Minibinder substitutions against a Thermoprotei PadR-domain protein

Target, the transcription regulator PadR N-terminal domain-containing protein from Thermoprotei: MDIAKREKLFSAERKAIAKRAFRLMVLKVLENEKMNGYEVIRTMESLFGGNYTPSPGLVYPTLRVLEKEGLVSSEKIGGSRYYWLTDAGKKLLADRKEEIEGLLERMKELKCGKHSELKKTIERLLRTIYVYLPEMGEAKEAQVVEILEGVRNKIISIMEGEK

Starting binder, 78 residues: MKLTKKEIKEVAKIFYKNRPDEAGFGDYDNFTEEEKEDAREILEDFIDDLGIESLEELLKYVSKDPKLSFYFFLLFII

The site has two main parts. Binder helix 4 lies against a largely nonpolar surface formed by target Ala18, Ala21, Phe22, Tyr52 and Leu126. Binder helix 2 crosses target Tyr60 and presents acidic side chains to target Arg64, Lys68, Lys76 and Arg81. Between them, binder helix 1 and the following loop cover target Gly57 and Pro61. All structures and binding outcomes here are computed rather than measured. Each variant is made from the reference, meaning the best design so far, and compared with it.

1. Ala23Leu replaces a small loop residue that rests on target Pro61. Owing to this substitution, the modelled complex strengthens, and the variant becomes the reference. Leu23 lies against target Lys19, and binder Phe25 gains contact with target Thr62. The longer side chain probably helps by reaching the hydrocarbon part of the lysine.

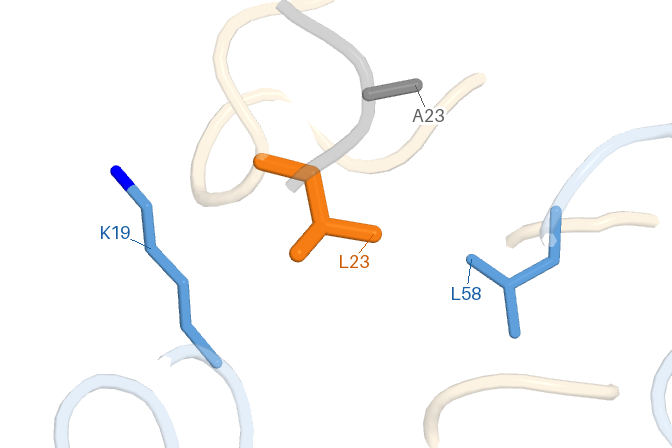
Ala23Leu near target Lys19 and Leu58, with the old binder laid onto the new pose, the old side chain gray, the new one orange and target residues blue. Dashes in these pictures mark polar contacts in a single prediction; the discussion ignores those that don't recur across predictions.

2. Phe72Tyr + Phe73Leu alters adjacent rings on helix 4. Phe72 touches target Tyr52, Glu123, Leu126 and Arg127, while Phe73 sits among target Ala18, Ala21, Phe22, Met25, Phe48 and Tyr52. The pair likely makes a looser binder than the reference in the predicted complex, and is dropped. Tyr72 hydrogen-bonds to target Glu123 and Arg127, but Leu73 no longer reaches target Ala18, Ala21 or Met25. An underfilled pocket may cost more than the new polar bonds return.

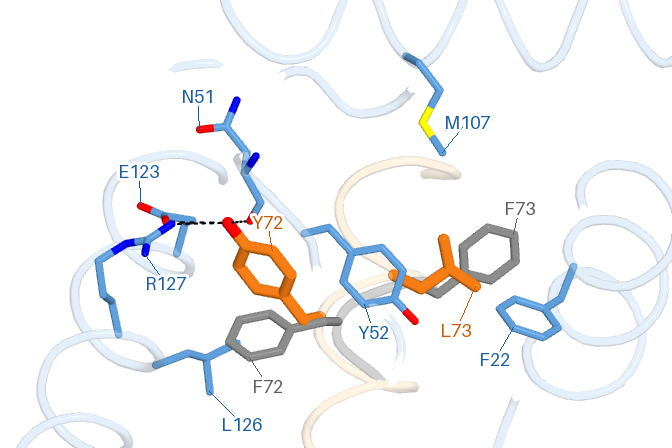
Phe72Tyr + Phe73Leu with target Phe22, Tyr52, Glu123 and Arg127.

3. Asp45Tyr + Leu75Met changes a helix 2 aspartate that forms salt bridges with target Lys76 and Arg81, and a helix 4 leucine that touches target Ile122. In terms of predicted binding, this is a large step backward, and the reference stands. The variant cannot be placed reliably on the target, so its contacts are unknown. Trading a paired charge for a bulky ring is a plausible cause, though Met75 may contribute.

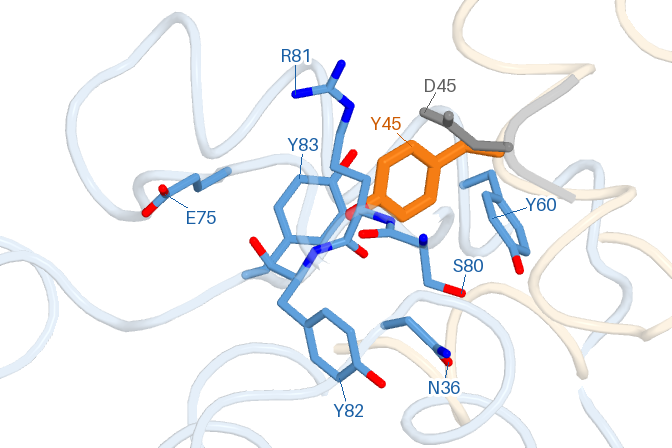
Asp45Tyr laid onto the earlier design's pose, near target Tyr60, Arg81 and Tyr83.

4. Phe15Tyr + Pro20Lys + Asp49Trp + Leu68Val spans the interface. Phe15 touches target Pro56 and Gly57, Pro20 target Leu58, and Leu68 target Leu126 and Tyr130. Asp49 hydrogen-bonds to target Tyr60, Ser80 and the Gly37 backbone. With these substitutions, binding drops sharply, per model, and none is kept. No dependable bound arrangement emerges. Tryptophan cannot accept hydrogen bonds as aspartate does, which may matter, but the individual effects cannot be separated.

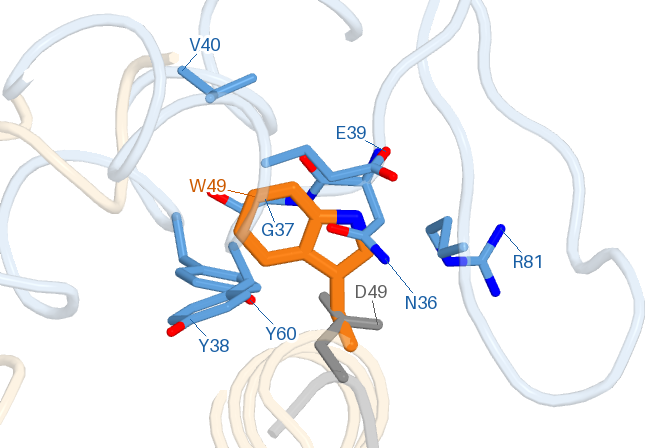
Asp49Trp laid onto the earlier design's pose, near target Asn36, Gly37, Tyr38 and Tyr60.

5. Asp48Glu + Lys64Pro + Phe73Tyr + Ile77Val changes a salt-bridge partner of target Lys76, a loop residue grazing target Ser55, the ring beside target Phe22, and an isoleucine against target Ile17, Ala18 and Leu103. If these are engineered in, the target is expected to find the binder a far looser partner, so they are discarded. The binder shifts: Tyr73 meets target Asn51, Tyr52 and Leu110, Val77 lies on target Arg106 and Met107, and Glu48 lacks the salt bridge. Binder Ser69 also loses its hydrogen bonds. One reading is that the nonpolar pocket rejects the added hydroxyl, displacing helix 4.

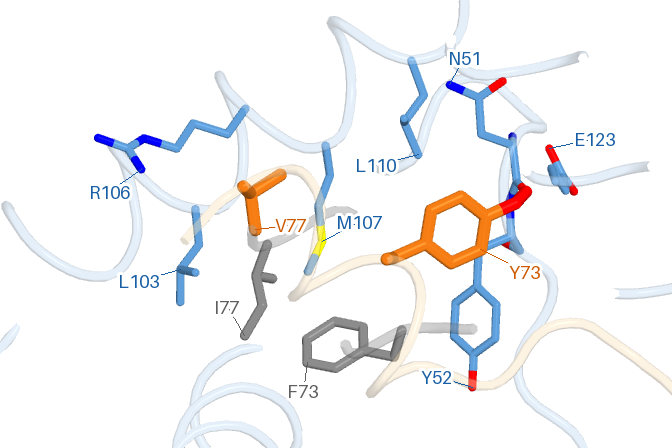
Phe73Tyr + Ile77Val with target Asn51, Tyr52, Arg106, Met107 and Leu110.

6. Arg19Ile + Phe46Gln + Pro66Ala + Leu74Met involves loops and helices alike. Arg19 hydrogen-bonds to the backbone of target Gly57, a residue that binder Pro66 also touches. Phe46 lies on target Pro56 and Tyr60, and Leu74 on target Arg14 and Ala18. This variant is predicted to bind more avidly than the reference, and the whole set carries forward. Ile19 and Ala66 stay on target Gly57, and Gln46 on target Tyr60. Met74 adds contact with target Lys15 and a backbone hydrogen bond to target Arg14. Flexible methionine may fit well along these long side chains, but no single substitution can be credited.

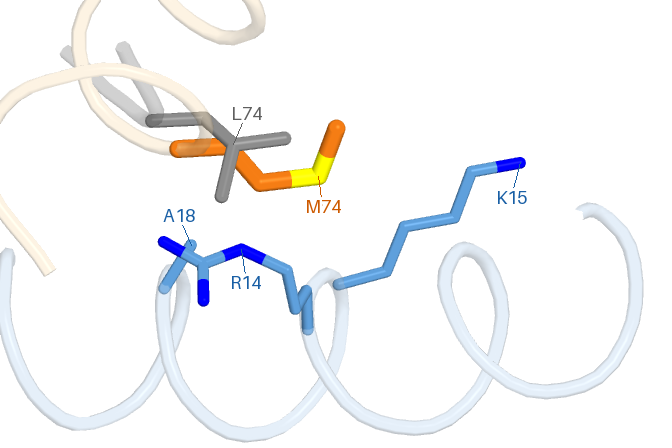
Leu74Met with target Arg14, Lys15 and Ala18.

7. Asp49Tyr + Met74Val replaces the aspartate bonded to target Gly37, Tyr60 and Ser80, and the methionine along target Arg14, Lys15 and Ala18. Owing to the pair, the computed complex weakens, and the reference is retained. Tyr49 spreads over target Tyr38, Ile41, Pro56 and Tyr60 and hydrogen-bonds to target Arg42, giving up the original bonds. Val74 keeps its neighbours but loses the backbone bond. The compact polar network at position 49 may be worth more than broader packing.

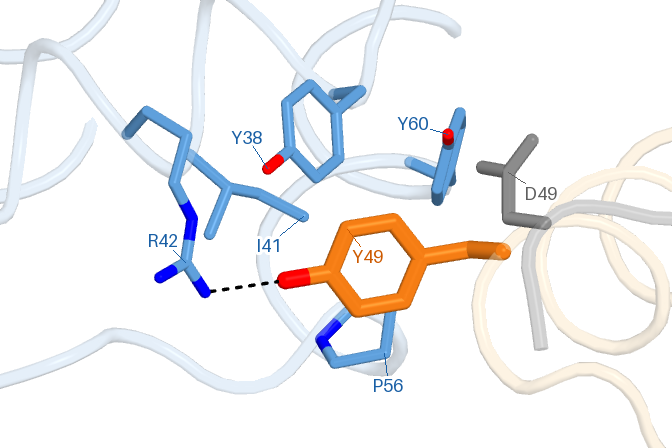
Asp49Tyr with target Tyr38, Ile41, Arg42, Pro56 and Tyr60, the old binder laid onto the new pose.

8. Lys64Leu + Met74Lys removes a charge beside target Tyr130 and adds one where methionine meets target Arg14, Lys15 and Ala18. By prediction, the binder is likely neither tighter nor looser, and the reference stays. Leu64 makes no lasting contact, and Lys74 touches only target Ala18. The lost contacts seem to matter little, which cautions against attributing the gain in variant 6 to methionine alone.

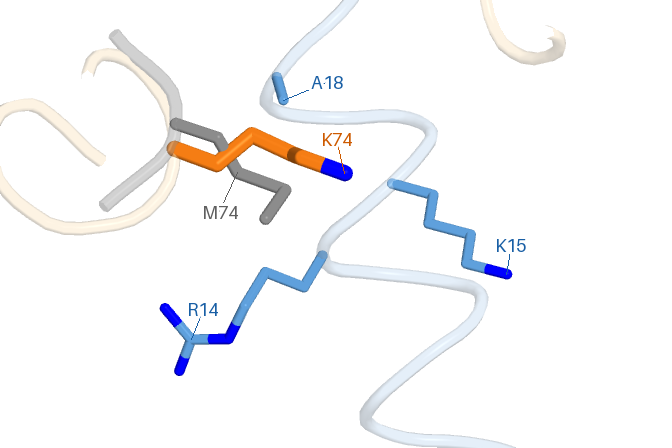
Met74Lys with target Arg14, Lys15 and Ala18.

9. Thr32Asp changes a loop residue that has no persistent contact with the target. In terms of modelled binding, it is neither a gain nor a loss, and is not adopted. Asp32 also stays clear of the target, presumably too distant for its charge to count.

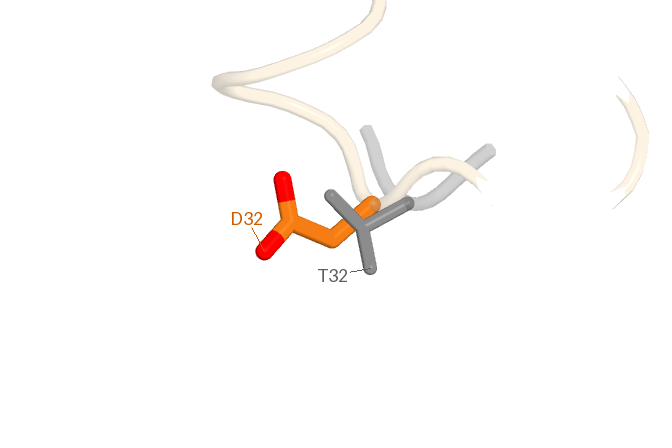
Thr32Asp, with no target residue near enough to draw.

10. Phe15Thr + Ile19Val shrinks the helix 1 ring that covers target Gly57 and Pro61, and the loop residue resting on the same glycine. With both in place, binding drops, per model, and they are set aside. Thr15 loses steady contact, Val19 only brushes target Gly57, and binder Pro20 leaves target Leu58. Glycine has no side chain to offer, so the binder probably has to supply the bulk here.

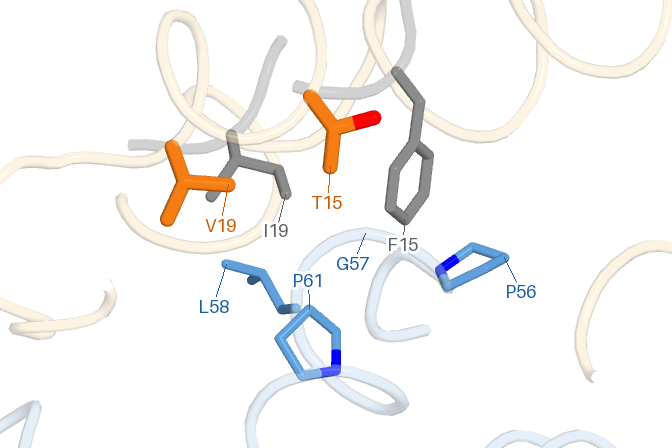
Phe15Thr + Ile19Val with target Pro56, Gly57, Leu58 and Pro61.

11. Ala66Val enlarges a helix 4 residue that also touches target Gly57. If it is engineered in, the target is expected to find the binder an essentially unchanged partner, so alanine remains. Val66 keeps the same contact. Binder Asp45 gains a salt bridge to target Lys76, while binder Glu41 loses one to target Arg64. The extra methyl groups apparently fit without finding anything new to cover.

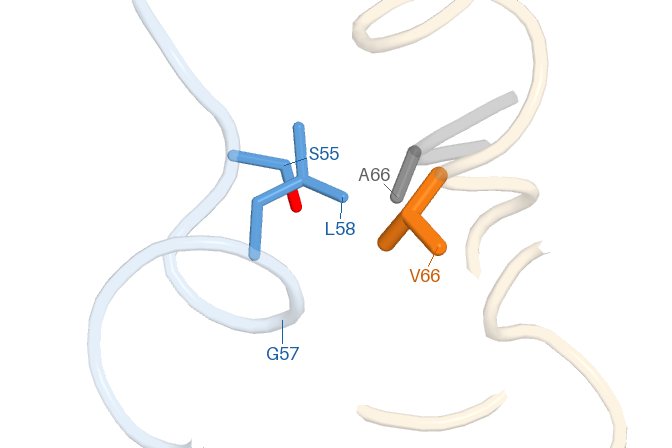
Ala66Val with target Ser55, Gly57 and Leu58.

12. Asp38Glu + Gln46Arg alters helix 2, where Asp38 pairs with target Arg64 and Lys68, and Gln46 lies on target Tyr60. By computation, this variant should bind far less avidly than the reference, and it is dropped. Glu38 retains the salt bridges and Arg46 still touches target Tyr60, so the contacts do not explain the loss. A positive charge may be unwelcome on the helix that faces the target's basic patch.

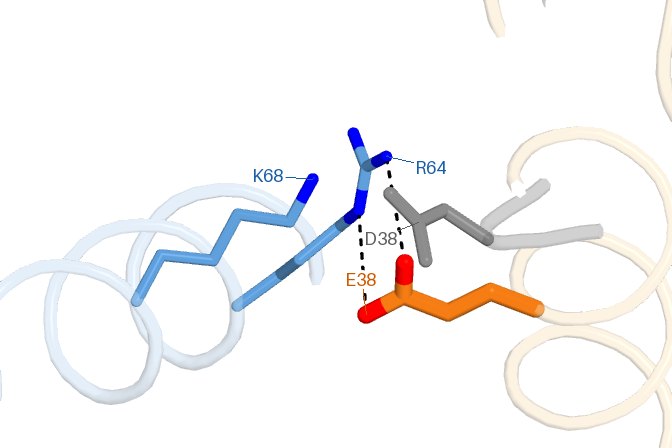
Asp38Glu with target Arg64 and Lys68.

13. Gln46Phe + Lys64Leu + Ser69Thr + Met74Phe makes the binder more hydrophobic. Gln46 touches target Tyr60, Lys64 target Tyr130, and Met74 target Arg14, Lys15 and Ala18, while Ser69 hydrogen-bonds to target Tyr52 and Ser55. Owing to this set, the predicted complex weakens, and the reference holds. Phe46 reaches target Pro56 and Phe74 target Phe10, but Thr69 keeps only its backbone hydrogen bond to target Tyr52. The bonds from binder position 74 to target Arg14 and from binder Asp49 to target Gly37 also disappear. The added rings may disturb the polar fit nearby, though no cause is isolated.

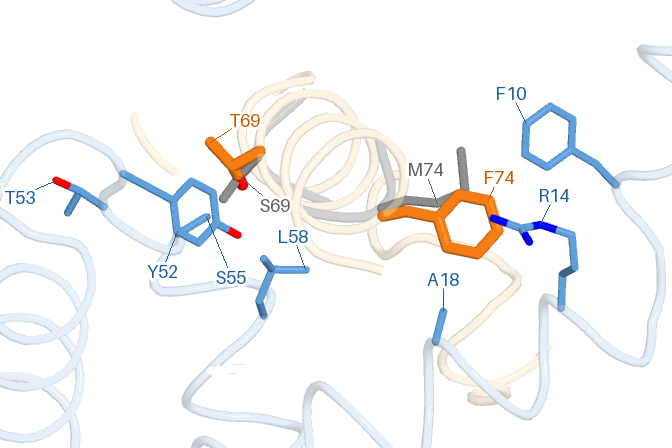
Ser69Thr + Met74Phe with target Phe10, Arg14, Ala18, Tyr52 and Ser55.

14. Phe15Met + Leu68Gln replaces the ring over target Gly57 and Pro61 and a leucine against target Tyr130. The pair likely leaves the modelled binder neither tighter nor looser, and is not carried forward. Both new residues keep those partners, with small gains and losses elsewhere. Together with variant 10, this suggests that position 15 needs nonpolar reach more than aromaticity.

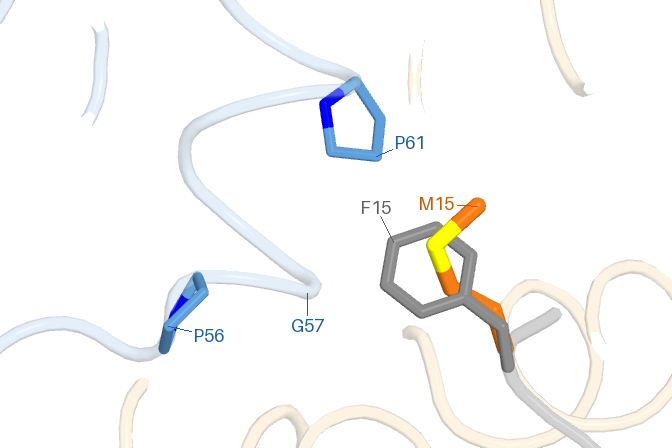
Phe15Met with target Pro56, Gly57 and Pro61.

15. Ser69Thr, now alone, adds a methyl group to the serine bonded to target Tyr52 and the Ser55 backbone. In terms of predicted binding, it is neither a gain nor a loss, and serine stays. Thr69 keeps the backbone bond to target Tyr52, rests against that residue and hydrogen-bonds to target Ser55. Either small hydroxyl residue seems to serve, so threonine alone is unlikely to explain variant 13.

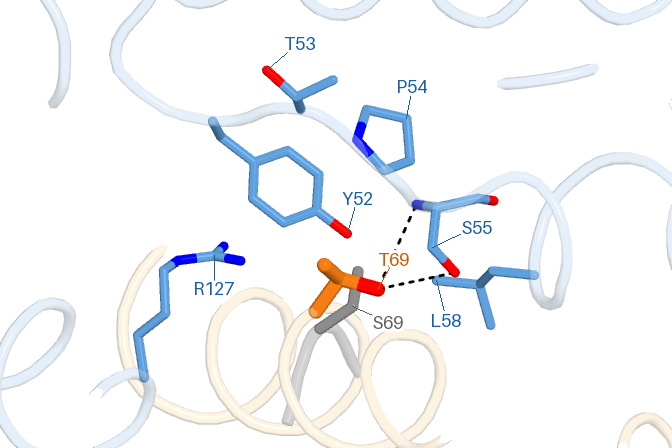
Ser69Thr with target Tyr52, Ser55 and Leu58.

16. Tyr71His + Phe72Ile changes a helix 4 tyrosine that grazes target Lys15 and the ring against target Tyr52, Glu123 and Leu126. With this pair, binding rises, per model, and the variant becomes the reference. His71 only skims target Tyr130, and Ile72 keeps target Tyr52 and Glu123. Binder Leu75 now settles against target Lys119, Ile122 and Glu123, although some contacts go, including that of binder Phe73 with target Phe48. Smaller side chains may let the end of helix 4 seat more closely, but either substitution could be responsible.

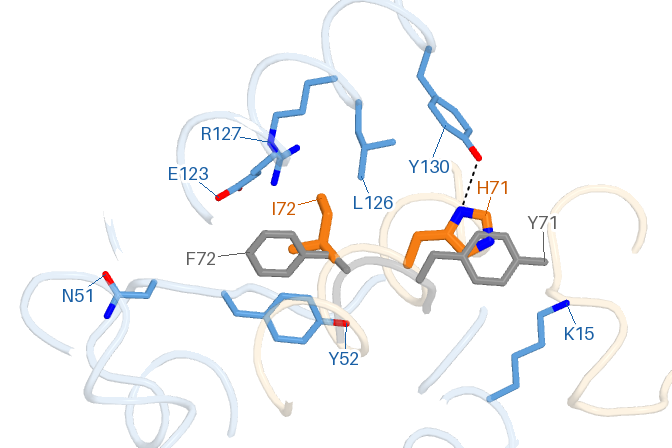
Tyr71His + Phe72Ile with target Lys15, Tyr52, Glu123, Leu126 and Tyr130.

The best design overall is variant 16, which is predicted to bind far better than the start and has a confidently modelled interface. It carries Arg19Ile + Ala23Leu + Phe46Gln + Pro66Ala + Tyr71His + Phe72Ile + Leu74Met.

Final sequence: MKLTKKEIKEVAKIFYKNIPDELGFGDYDNFTEEEKEDAREILEDQIDDLGIESLEELLKYVSKDAKLSFHIFMLFII

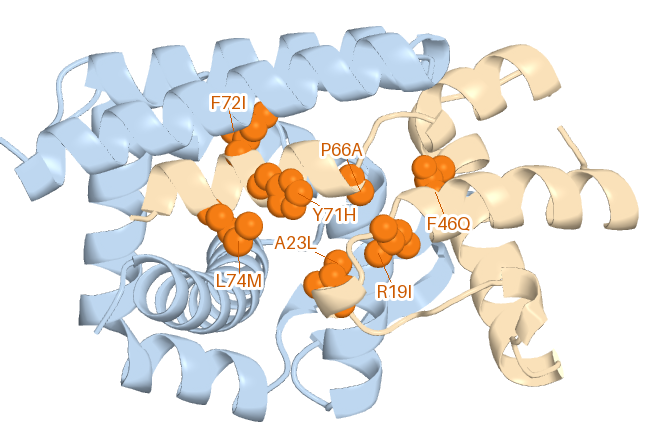
The whole final complex, with the target pale blue, the binder pale orange and side chains that differ from the start as orange spheres.

Against this target, the predictions favor a nonpolar face on binder helix 4, with Phe73 in the pocket by target Ala18, Ala21, Phe22 and Tyr52, supported by binder Phe70, Leu75, Phe76 and Ile77. They favor a small hydroxyl residue at binder position 69, and His71 with Ile72 over the original rings. Positions 64, 66, 68 and 74 appear to allow some variety.

On binder helix 2, the favored designs keep acids at 38, 41, 45 and 48 opposite the target's arginines and lysines, an uncharged residue at 46, and Asp49 bonded to target Gly37, Tyr60 and Ser80. In the middle of the site, they place sizeable nonpolar side chains at binder positions 15 and 19 over target Gly57 and Pro61. Leucine at binder position 23 is the only predicted gain traced to a single substitution.

The predictions disfavor variants that put aromatic rings at binder positions 45 or 49, shrink or hydroxylate Phe73, trim 15 and 19 together, or combine Glu38 with Arg46. Each of these warnings rests on combined substitutions, so the part played by any one residue remains an inference.